# Substitutions in a minibinder against a DUF3887 domain-containing protein

The target, a DUF3887 domain-containing protein from Mycobacteriaceae: MLPDQVALATLDEIVRGDYPAAAADFNPTMQSLLPTQALQQSWDLYQQVFGAYQSHGVPENIQRGDVTVVNVPLQMTRRPGQFRLSVQPDGTVASLTFLKEGVPVP

The starting 84-residue binder: EEIDITSKTNYPEEALKKDKGDNKVYILIRGLKDDDPTEISFIKAKRITEETDEYVEGEFLEPEFGKVFLIKARIPKSYLVPVR

This is the structural model for those sequences.
Amino acid sequence: MLPDQVALATLDEIVRGDYPAAAADFNPTMQSLLPTQALQQSWDLYQQVFGAYQSHGVPENIQRGDVTVVNVPLQMTRRPGQFRLSVQPDGTVASLTFLKEGVPVP
Amino acid sequence: EEIDITSKTNYPEEALKKDKGDNKVYILIRGLKDDDPTEISFIKAKRITEETDEYVEGEFLEPEFGKVFLIKARIPKSYLVPVR
């Protein structure tokens, strides 16, 4: 699966509230660092701050060494954001962050 | 207001396999100093060396672009939400 397809599938699972499905794509490190409870609480908090999720835009891929960083623009009811995922060559997720619009990749 | 990081080093996958599962995970909210939250991310406390009402100081694990880093830092509690 292509990195942007992984990111959009993961986002869809989060938006539907199927956090176990979203976590199924995590590599073992991410599964250890980010329990499904943590993912759920983070998404809830993000929506408290940015407003309710409305839609997503076109993903942008940025290569950083072995991983592809995928930025997915998010339309939220209070302010726009972005969903950022790092995808390894084997198609597993190595990092996940909810961000304000315009935050650059380091 | 900002996170005081004293070191950041690569944390090998072999060490992660031996990591105990009872370490505390936090949701980390950056940008609070400007009243403009910019990032909601995750961090795992590997070892807490000091905890007061104002901050948690210790060693933390953070994933970044397919690697994991061990970060020695003092993190204000205002930036942390404990995961239940």

The target site combines a helical surface, including Leu33, Gln41, Ser42, Leu45 and Tyr46, with a strand running through Phe98 and Lys100. The binder's third strand pairs with that strand through the backbones of Thr38 and Ile40.

All structures and binding effects here are computed, not measured. Each trial alters the baseline, the best design so far, and only an improvement replaces it.

## Trial 1: F65H

Problem: What happens when binder loop residue Phe65 becomes histidine?

Solution: The substitution is predicted to be harmless, and the baseline stays. Phenylalanine rests against target Val69, Val105 and Pro106, whereas histidine only grazes the area, suggesting those contacts contribute little.

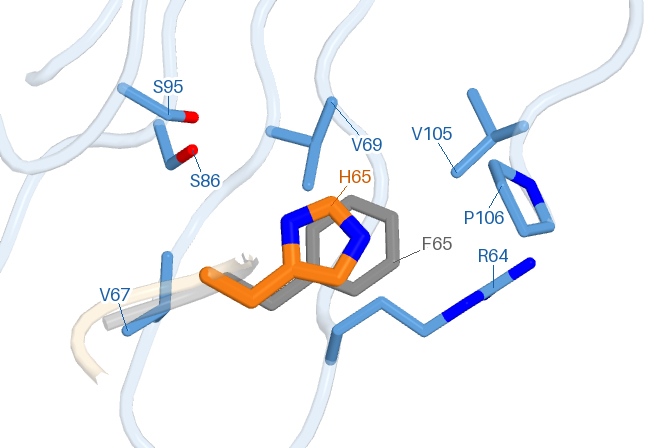
F65H near target Val69, Val105 and Pro106, with the old side chain gray, the new one orange and target residues blue. Only one of the repeated predictions is pictured each time, with dashes for its possible hydrogen bonds; the description keeps to bonds found in a majority of the models.

## Trial 2: I40V

Problem: How does shortening Ile40 in the binder's third strand affect binding?

Solution: Predicted binding is about the same, so Ile40 stays. Valine loses target Leu45 but keeps Ser42, Tyr46 and the backbone bond to Phe98. New contacts from binder Pro37 to target Phe50 and Arg79 may compensate.

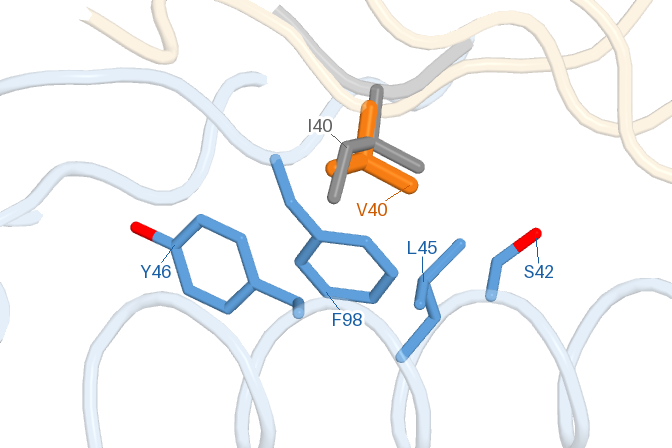
I40V with target Ser42, Leu45, Tyr46 and Phe98.

## Trial 3: F42Y

Problem: What does adding a hydroxyl to Phe42, on the same binder strand, do?

Solution: The design is predicted to bind better and becomes the baseline. The ring keeps target Leu34 but leaves Ala38, Ser42 and Leu96, while binder Pro82 gains a backbone hydrogen bond to target Gln41. The ring's own contacts do not explain the gain.

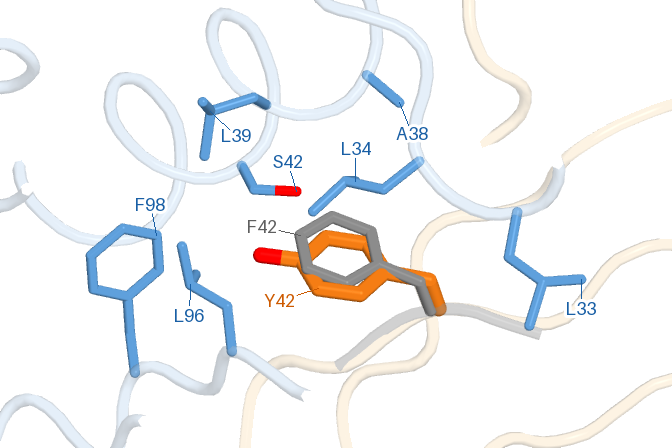
F42Y with target Leu34, Ala38, Ser42 and Leu96.

## Trial 4: I40E, V68H, V83H

Problem: How does the binder fare with polar residues at strand positions 40 and 68 and loop position 83?

Solution: The modelled interface deteriorates sharply, and no reliable placement emerges. The original hydrophobic side chains meet target Leu45 and Tyr46, Thr29, and Gln37 and Ala38, respectively. Burying glutamate's charge is a plausible cost, though no substitution is isolated.

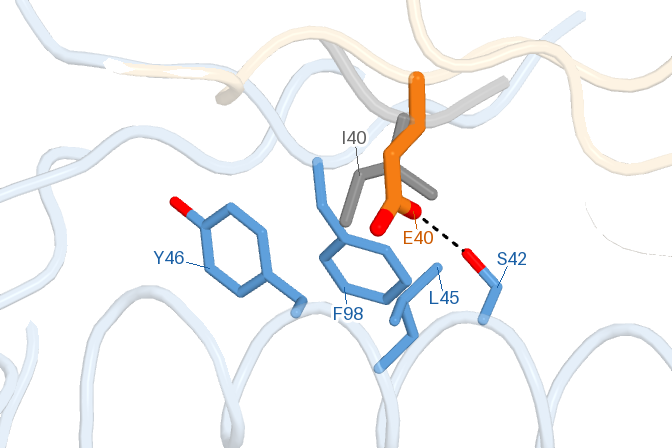
I40E with target Ser42, Leu45, Tyr46 and Phe98.

## Trial 5: I27V, S78K

Problem: What follows from trimming Ile27 in the binder's second strand and putting lysine at loop position 78?

Solution: The pair is computed to be favorable and is carried forward. Valine touches target Gln41 and Ser42 just as isoleucine does, and position 78 has no lasting target contact either way. Binder Val68 gains target Leu33, but the cause remains unclear.

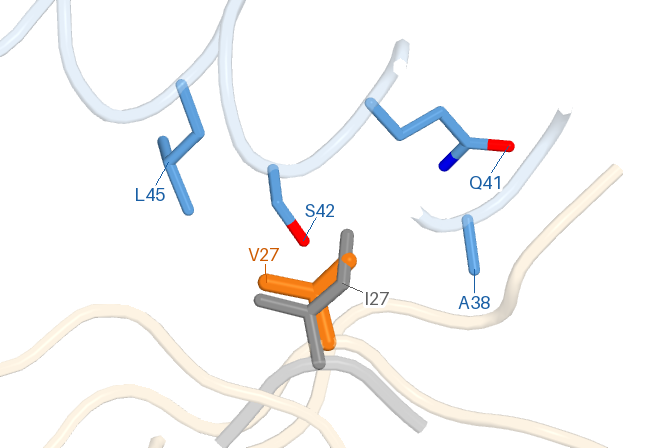
I27V with target Gln41 and Ser42.

## Trial 6: Y42F, K44R

Problem: What if the binder's third strand regains Phe42 and takes arginine at 44?

Solution: The modelled interaction gets weaker. Baseline Tyr42 now lies against target Met30, Leu33 and Leu34, and phenylalanine shifts toward Ala38 and Leu96. Arginine keeps lysine's hydrogen bond to the target Ser32 backbone but loses the one to its side chain. The result agrees with trial 3, though either substitution could contribute.

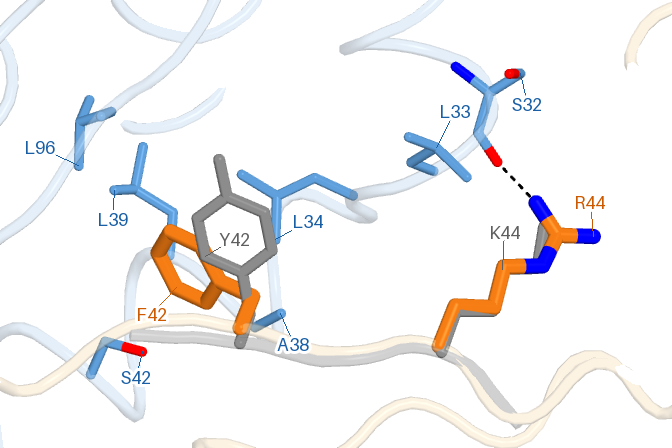
Y42F and K44R with target Ser32, Leu33, Leu34 and Leu96.

## Trial 7: L16A, V27H, P63F

Problem: How do a smaller binder helix residue at 16 and rings at strand positions 27 and 63 fare?

Solution: The design is predicted to bind far worse. Alanine largely gives up leucine's hold on target Thr29 and Ser32, while His27 adds target Ala38 and Leu45, and Phe63 adds Thr29. Binder Tyr42 leaves target Met30 and Leu33, so the added bulk may disturb the fit.

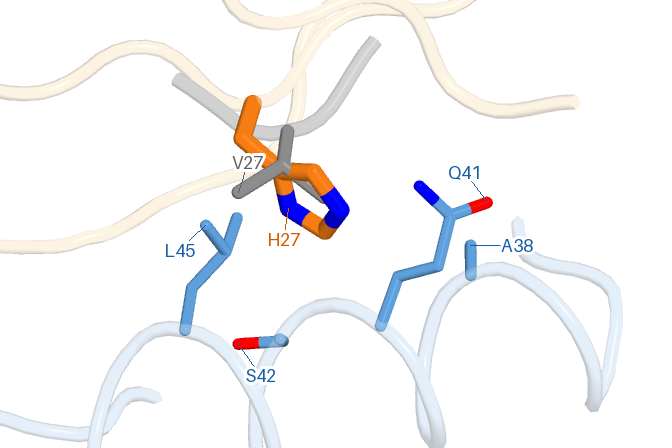
V27H with target Ala38, Gln41, Ser42 and Leu45.

## Trial 8: L16P, Y42N, V83N

Problem: What comes of proline in the binder's helix and asparagines at 42 and 83?

Solution: The combination is predicted to be harmful. Pro16 loses target Thr29 and Ser32, and Asn83 loses Gln37 and Ala38. Asn42 hydrogen-bonds to target Ser42 but abandons Met30 and Leu33. The new bond probably cannot repay so much lost packing.

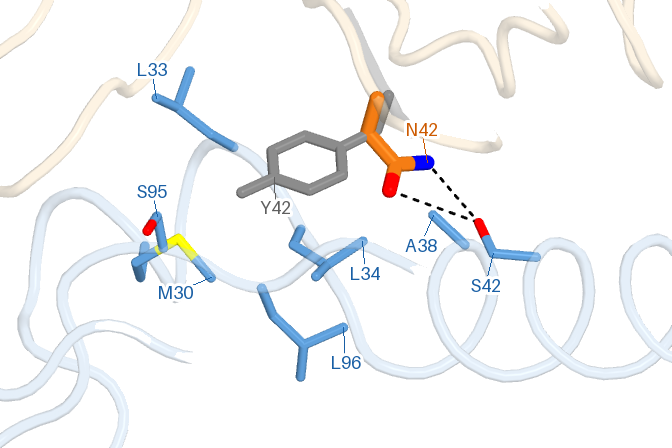
Y42N with target Met30, Leu33, Leu34 and Ser42.

## Trial 9: I40V, Y42L

Problem: What happens when both of these binder strand residues shrink?

Solution: The modelled interaction gets much weaker. Val40 again loses target Leu45, and Leu42 trades target Met30 and Leu33 for Ala38. Since I40V alone is neutral in an earlier baseline, suspicion falls on losing the aromatic ring, or on the combination.

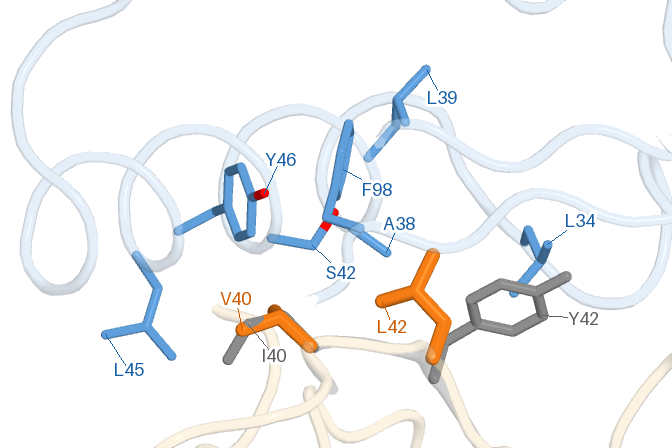
I40V and Y42L with target Leu34, Ala38, Leu45 and Tyr46.

## Trial 10: I40A, F65M, R84Q

Problem: How does the binder respond to alanine at strand position 40, with methionine and glutamine at loop positions 65 and 84?

Solution: The set is computed to be strongly unfavorable. Ala40 keeps its backbone bond but loses target Ser42, Leu45 and Tyr46. Met65 moves to target Arg64, and Gln84 preserves the backbone bond to target Gln41. The space left at 40 is a likely, though unproven, cause.

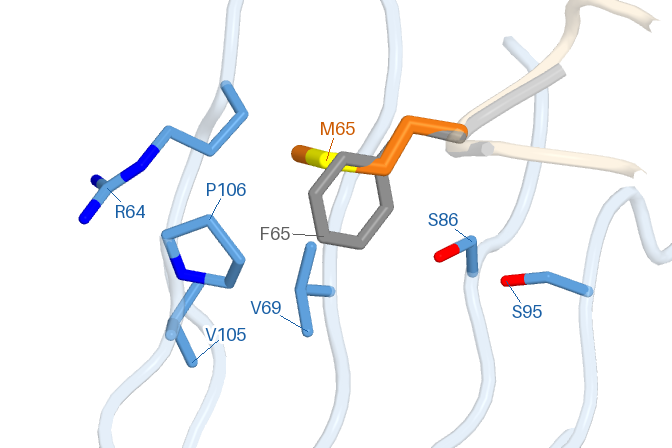
F65M with target Arg64, Val69, Val105 and Pro106.

## Trial 11: K44E, V83A

Problem: What results from reversing the charge at binder strand position 44 and shortening loop residue Val83?

Solution: The modelled interface deteriorates greatly. Glu44 still meets target Leu33 but loses the hydrogen bonds to Ser32. Ala83 keeps target Ala38 but not Gln37 or Gln41, and binder Arg84 loses its bond to target Gln41. Either region could be responsible.

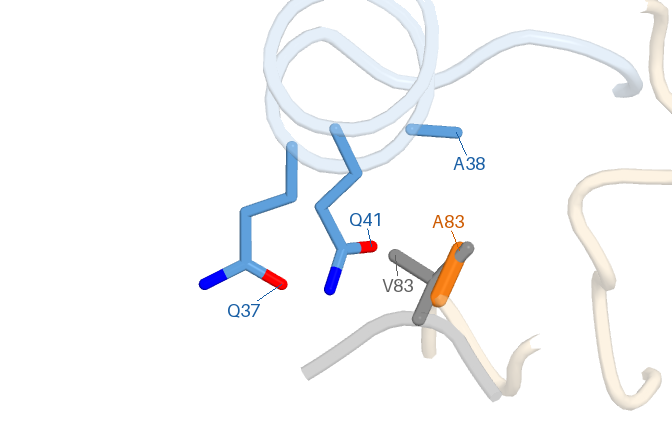
V83A with target Gln37, Ala38 and Gln41.

## Trial 12: V27I, E39K

Problem: What if binder Ile27 returns and strand residue Glu39 becomes lysine?

Solution: This design is predicted to bind worse. Position 27 keeps its partners, while Lys39 retains target Leu99 but loses Thr97. Binder Pro82 also loses its bond to target Gln41. The two substitutions' effects cannot be separated.

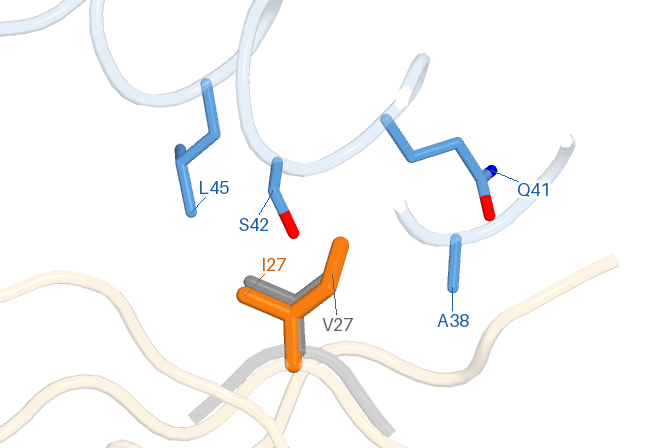
V27I with target Gln41 and Ser42.

## Trial 13: P63E, F65L

Problem: How do glutamate in the binder's fourth strand and leucine in the following loop fare?

Solution: The modelled interface improves, and both enter the baseline. Glu63 keeps proline's contact with target Leu33 and adds a hydrogen bond to Ser95. Leu65 only skims the target, giving up phenylalanine's packing. The new bond may explain the gain, but neither substitution is tested alone.

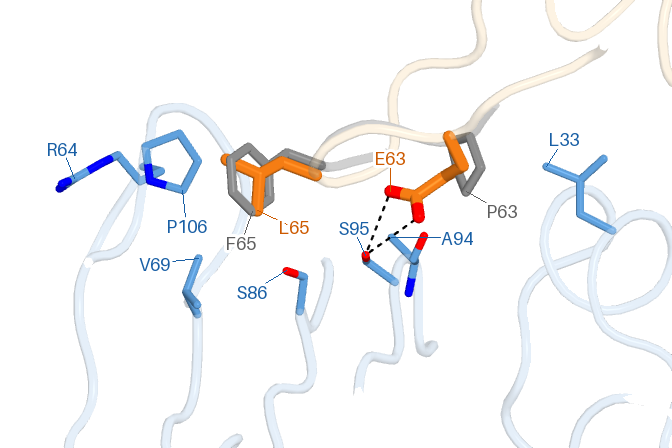
P63E and F65L with target Leu33, Val69, Ser95 and Pro106.

## Trial 14: D19T, D36P, Y42L

Problem: What follows from replacing two binder loop aspartates along with Tyr42?

Solution: Together they are predicted to be very harmful. Position 19 stays clear of the target. Pro36 touches target Arg79 and Lys100 but cannot form aspartate's salt bridges, although binder Asp35 picks up Arg79. Leu42 again loses target Met30 and Leu33. Both losses plausibly matter.

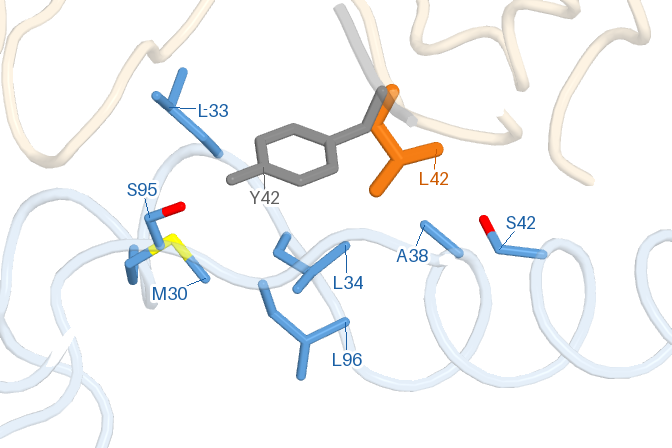
Y42L with target Met30, Leu33, Leu34 and Ala38.

## Trial 15: L65W, R84K

Problem: What do tryptophan and lysine do at these binder loop positions?

Solution: The pair is computed to be unfavorable. Trp65 settles against target Val69, Ser86, Val105 and Pro106, and Lys84 keeps the backbone bond to target Gln41. However, binder Glu63 loses its bond to target Ser95, perhaps because the large ring shifts the loop.

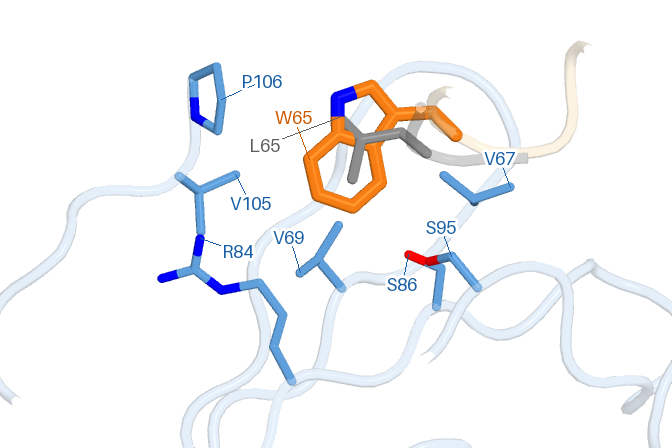
L65W with target Val69, Ser86, Ser95 and Pro106.

## Trial 16: E39Q, S41M

Problem: What happens with glutamine and methionine on either side of binder Ile40?

Solution: The modelled interaction is essentially unchanged, so neither is kept. Gln39 hydrogen-bonds to target Thr97 and still meets Leu99, while Met41, like serine, only brushes the target. A negative charge at 39 appears dispensable.

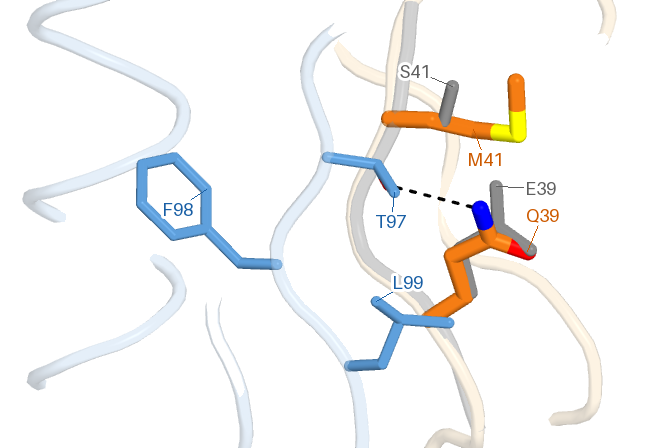
E39Q and S41M with target Thr97, Phe98 and Leu99.

## Trial 17: L16F, L65E

Problem: How does the binder fare with a ring at helix position 16 and an acid at loop position 65?

Solution: It is predicted to bind worse. Phe16 keeps target Thr29 but loses Ser32. Glu65 sits loosely by target Val69 and Pro106, nonpolar neighbors that offer its charge little. Either change may be costly.

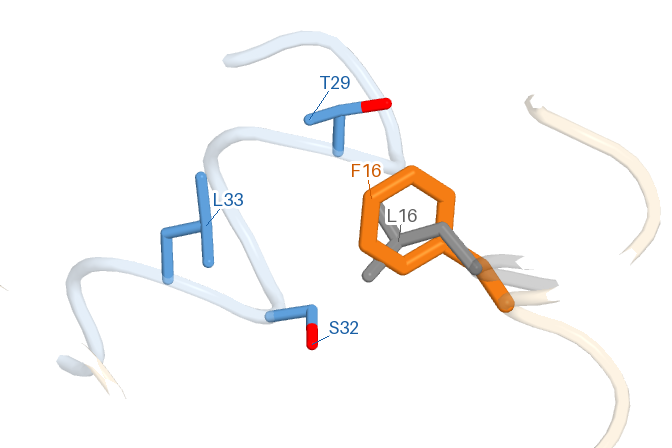
L16F with target Thr29, Ser32 and Leu33.

## Trial 18: S41D, K44L, P82A

Problem: What comes of aspartate and leucine in the binder's third strand, plus alanine in its sixth?

Solution: The set is predicted to be helpful and becomes the baseline. Asp41 sits against target Thr97, and Ala82 retains the backbone bond to target Gln41. Leu44 keeps target Leu33 without lysine's bonds to Ser32, so those are evidently not essential. Binder Glu39 and Tyr42 gain hydrogen bonds to target Thr97 and the Leu96 backbone, respectively, possibly reflecting a closer fit along the strand.

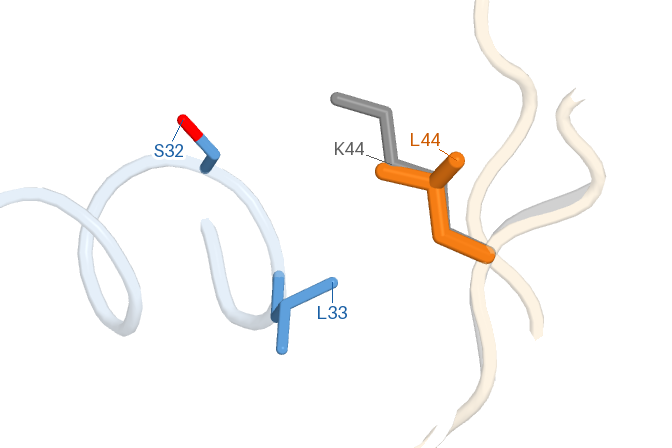
K44L with target Ser32 and Leu33.

## Trial 19: I40L

Problem: What happens when binder Ile40 becomes its isomer, leucine?

Solution: The modelled interaction gets far weaker. Leucine keeps the same partners, but binder Asp41 loses target Thr97, Glu39 loses its hydrogen bond there, and Val27 loses target Gln41. Isoleucine and valine both branch at the beta carbon, which suits strands, so shape may matter more here than size.

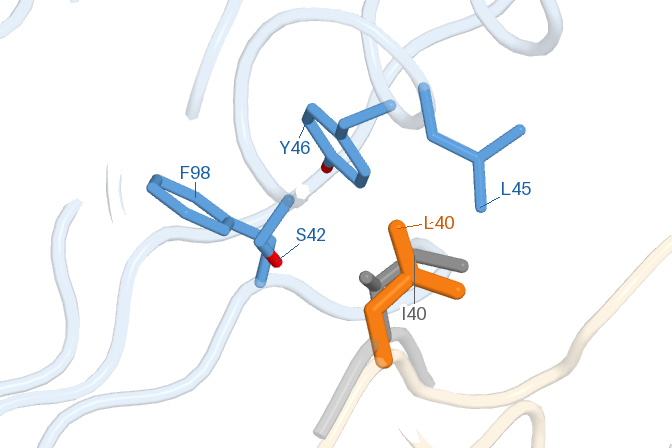
I40L with target Ser42, Leu45, Tyr46 and Phe98.

## The final design

The best design comes from trial 18 and is predicted to bind far better than the start. It carries I27V, S41D, F42Y, K44L, P63E, F65L, S78K and P82A.

Its sequence: EEIDITSKTNYPEEALKKDKGDNKVYVLIRGLKDDDPTEIDYILAKRITEETDEYVEGEFLEEELGKVFLIKARIPKKYLVAVR

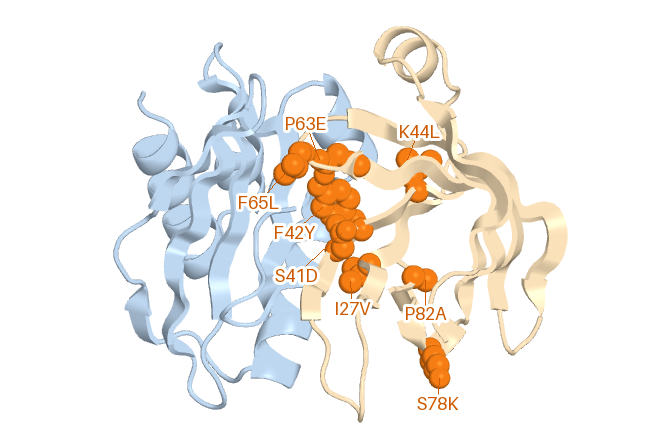
The final complex, with the target pale blue, the binder pale orange and side chains that differ from the start as orange spheres.

## What this target wants

The predictions favor a binder strand paired with target Phe98 and Lys100. Binder position 40 suits a beta-branched hydrophobic residue facing target Ser42 and Tyr46. Position 42 suits tyrosine, which covers target Met30, Leu33 and Leu34 and can hydrogen-bond to the Leu96 backbone.

Around this core, with less certainty because the substitutions come in groups, the predictions favor binder Asp36 beside target Arg79 and Lys100, Glu63 reaching target Ser95, and glutamate or glutamine at 39 beside target Thr97. Aliphatic residues at binder positions 16, 27, 44 and 83 suit the helical surface, and the backbone at 82 and 84 holds target Gln41.

The predictions most clearly disfavor leucine at 40. Designs with alanine or glutamate there, a nonaromatic residue at 42, or a replacement for Leu16 or Val83 also fare worse, though always with other changes present. Extra bulk at 65 shows no predicted benefit.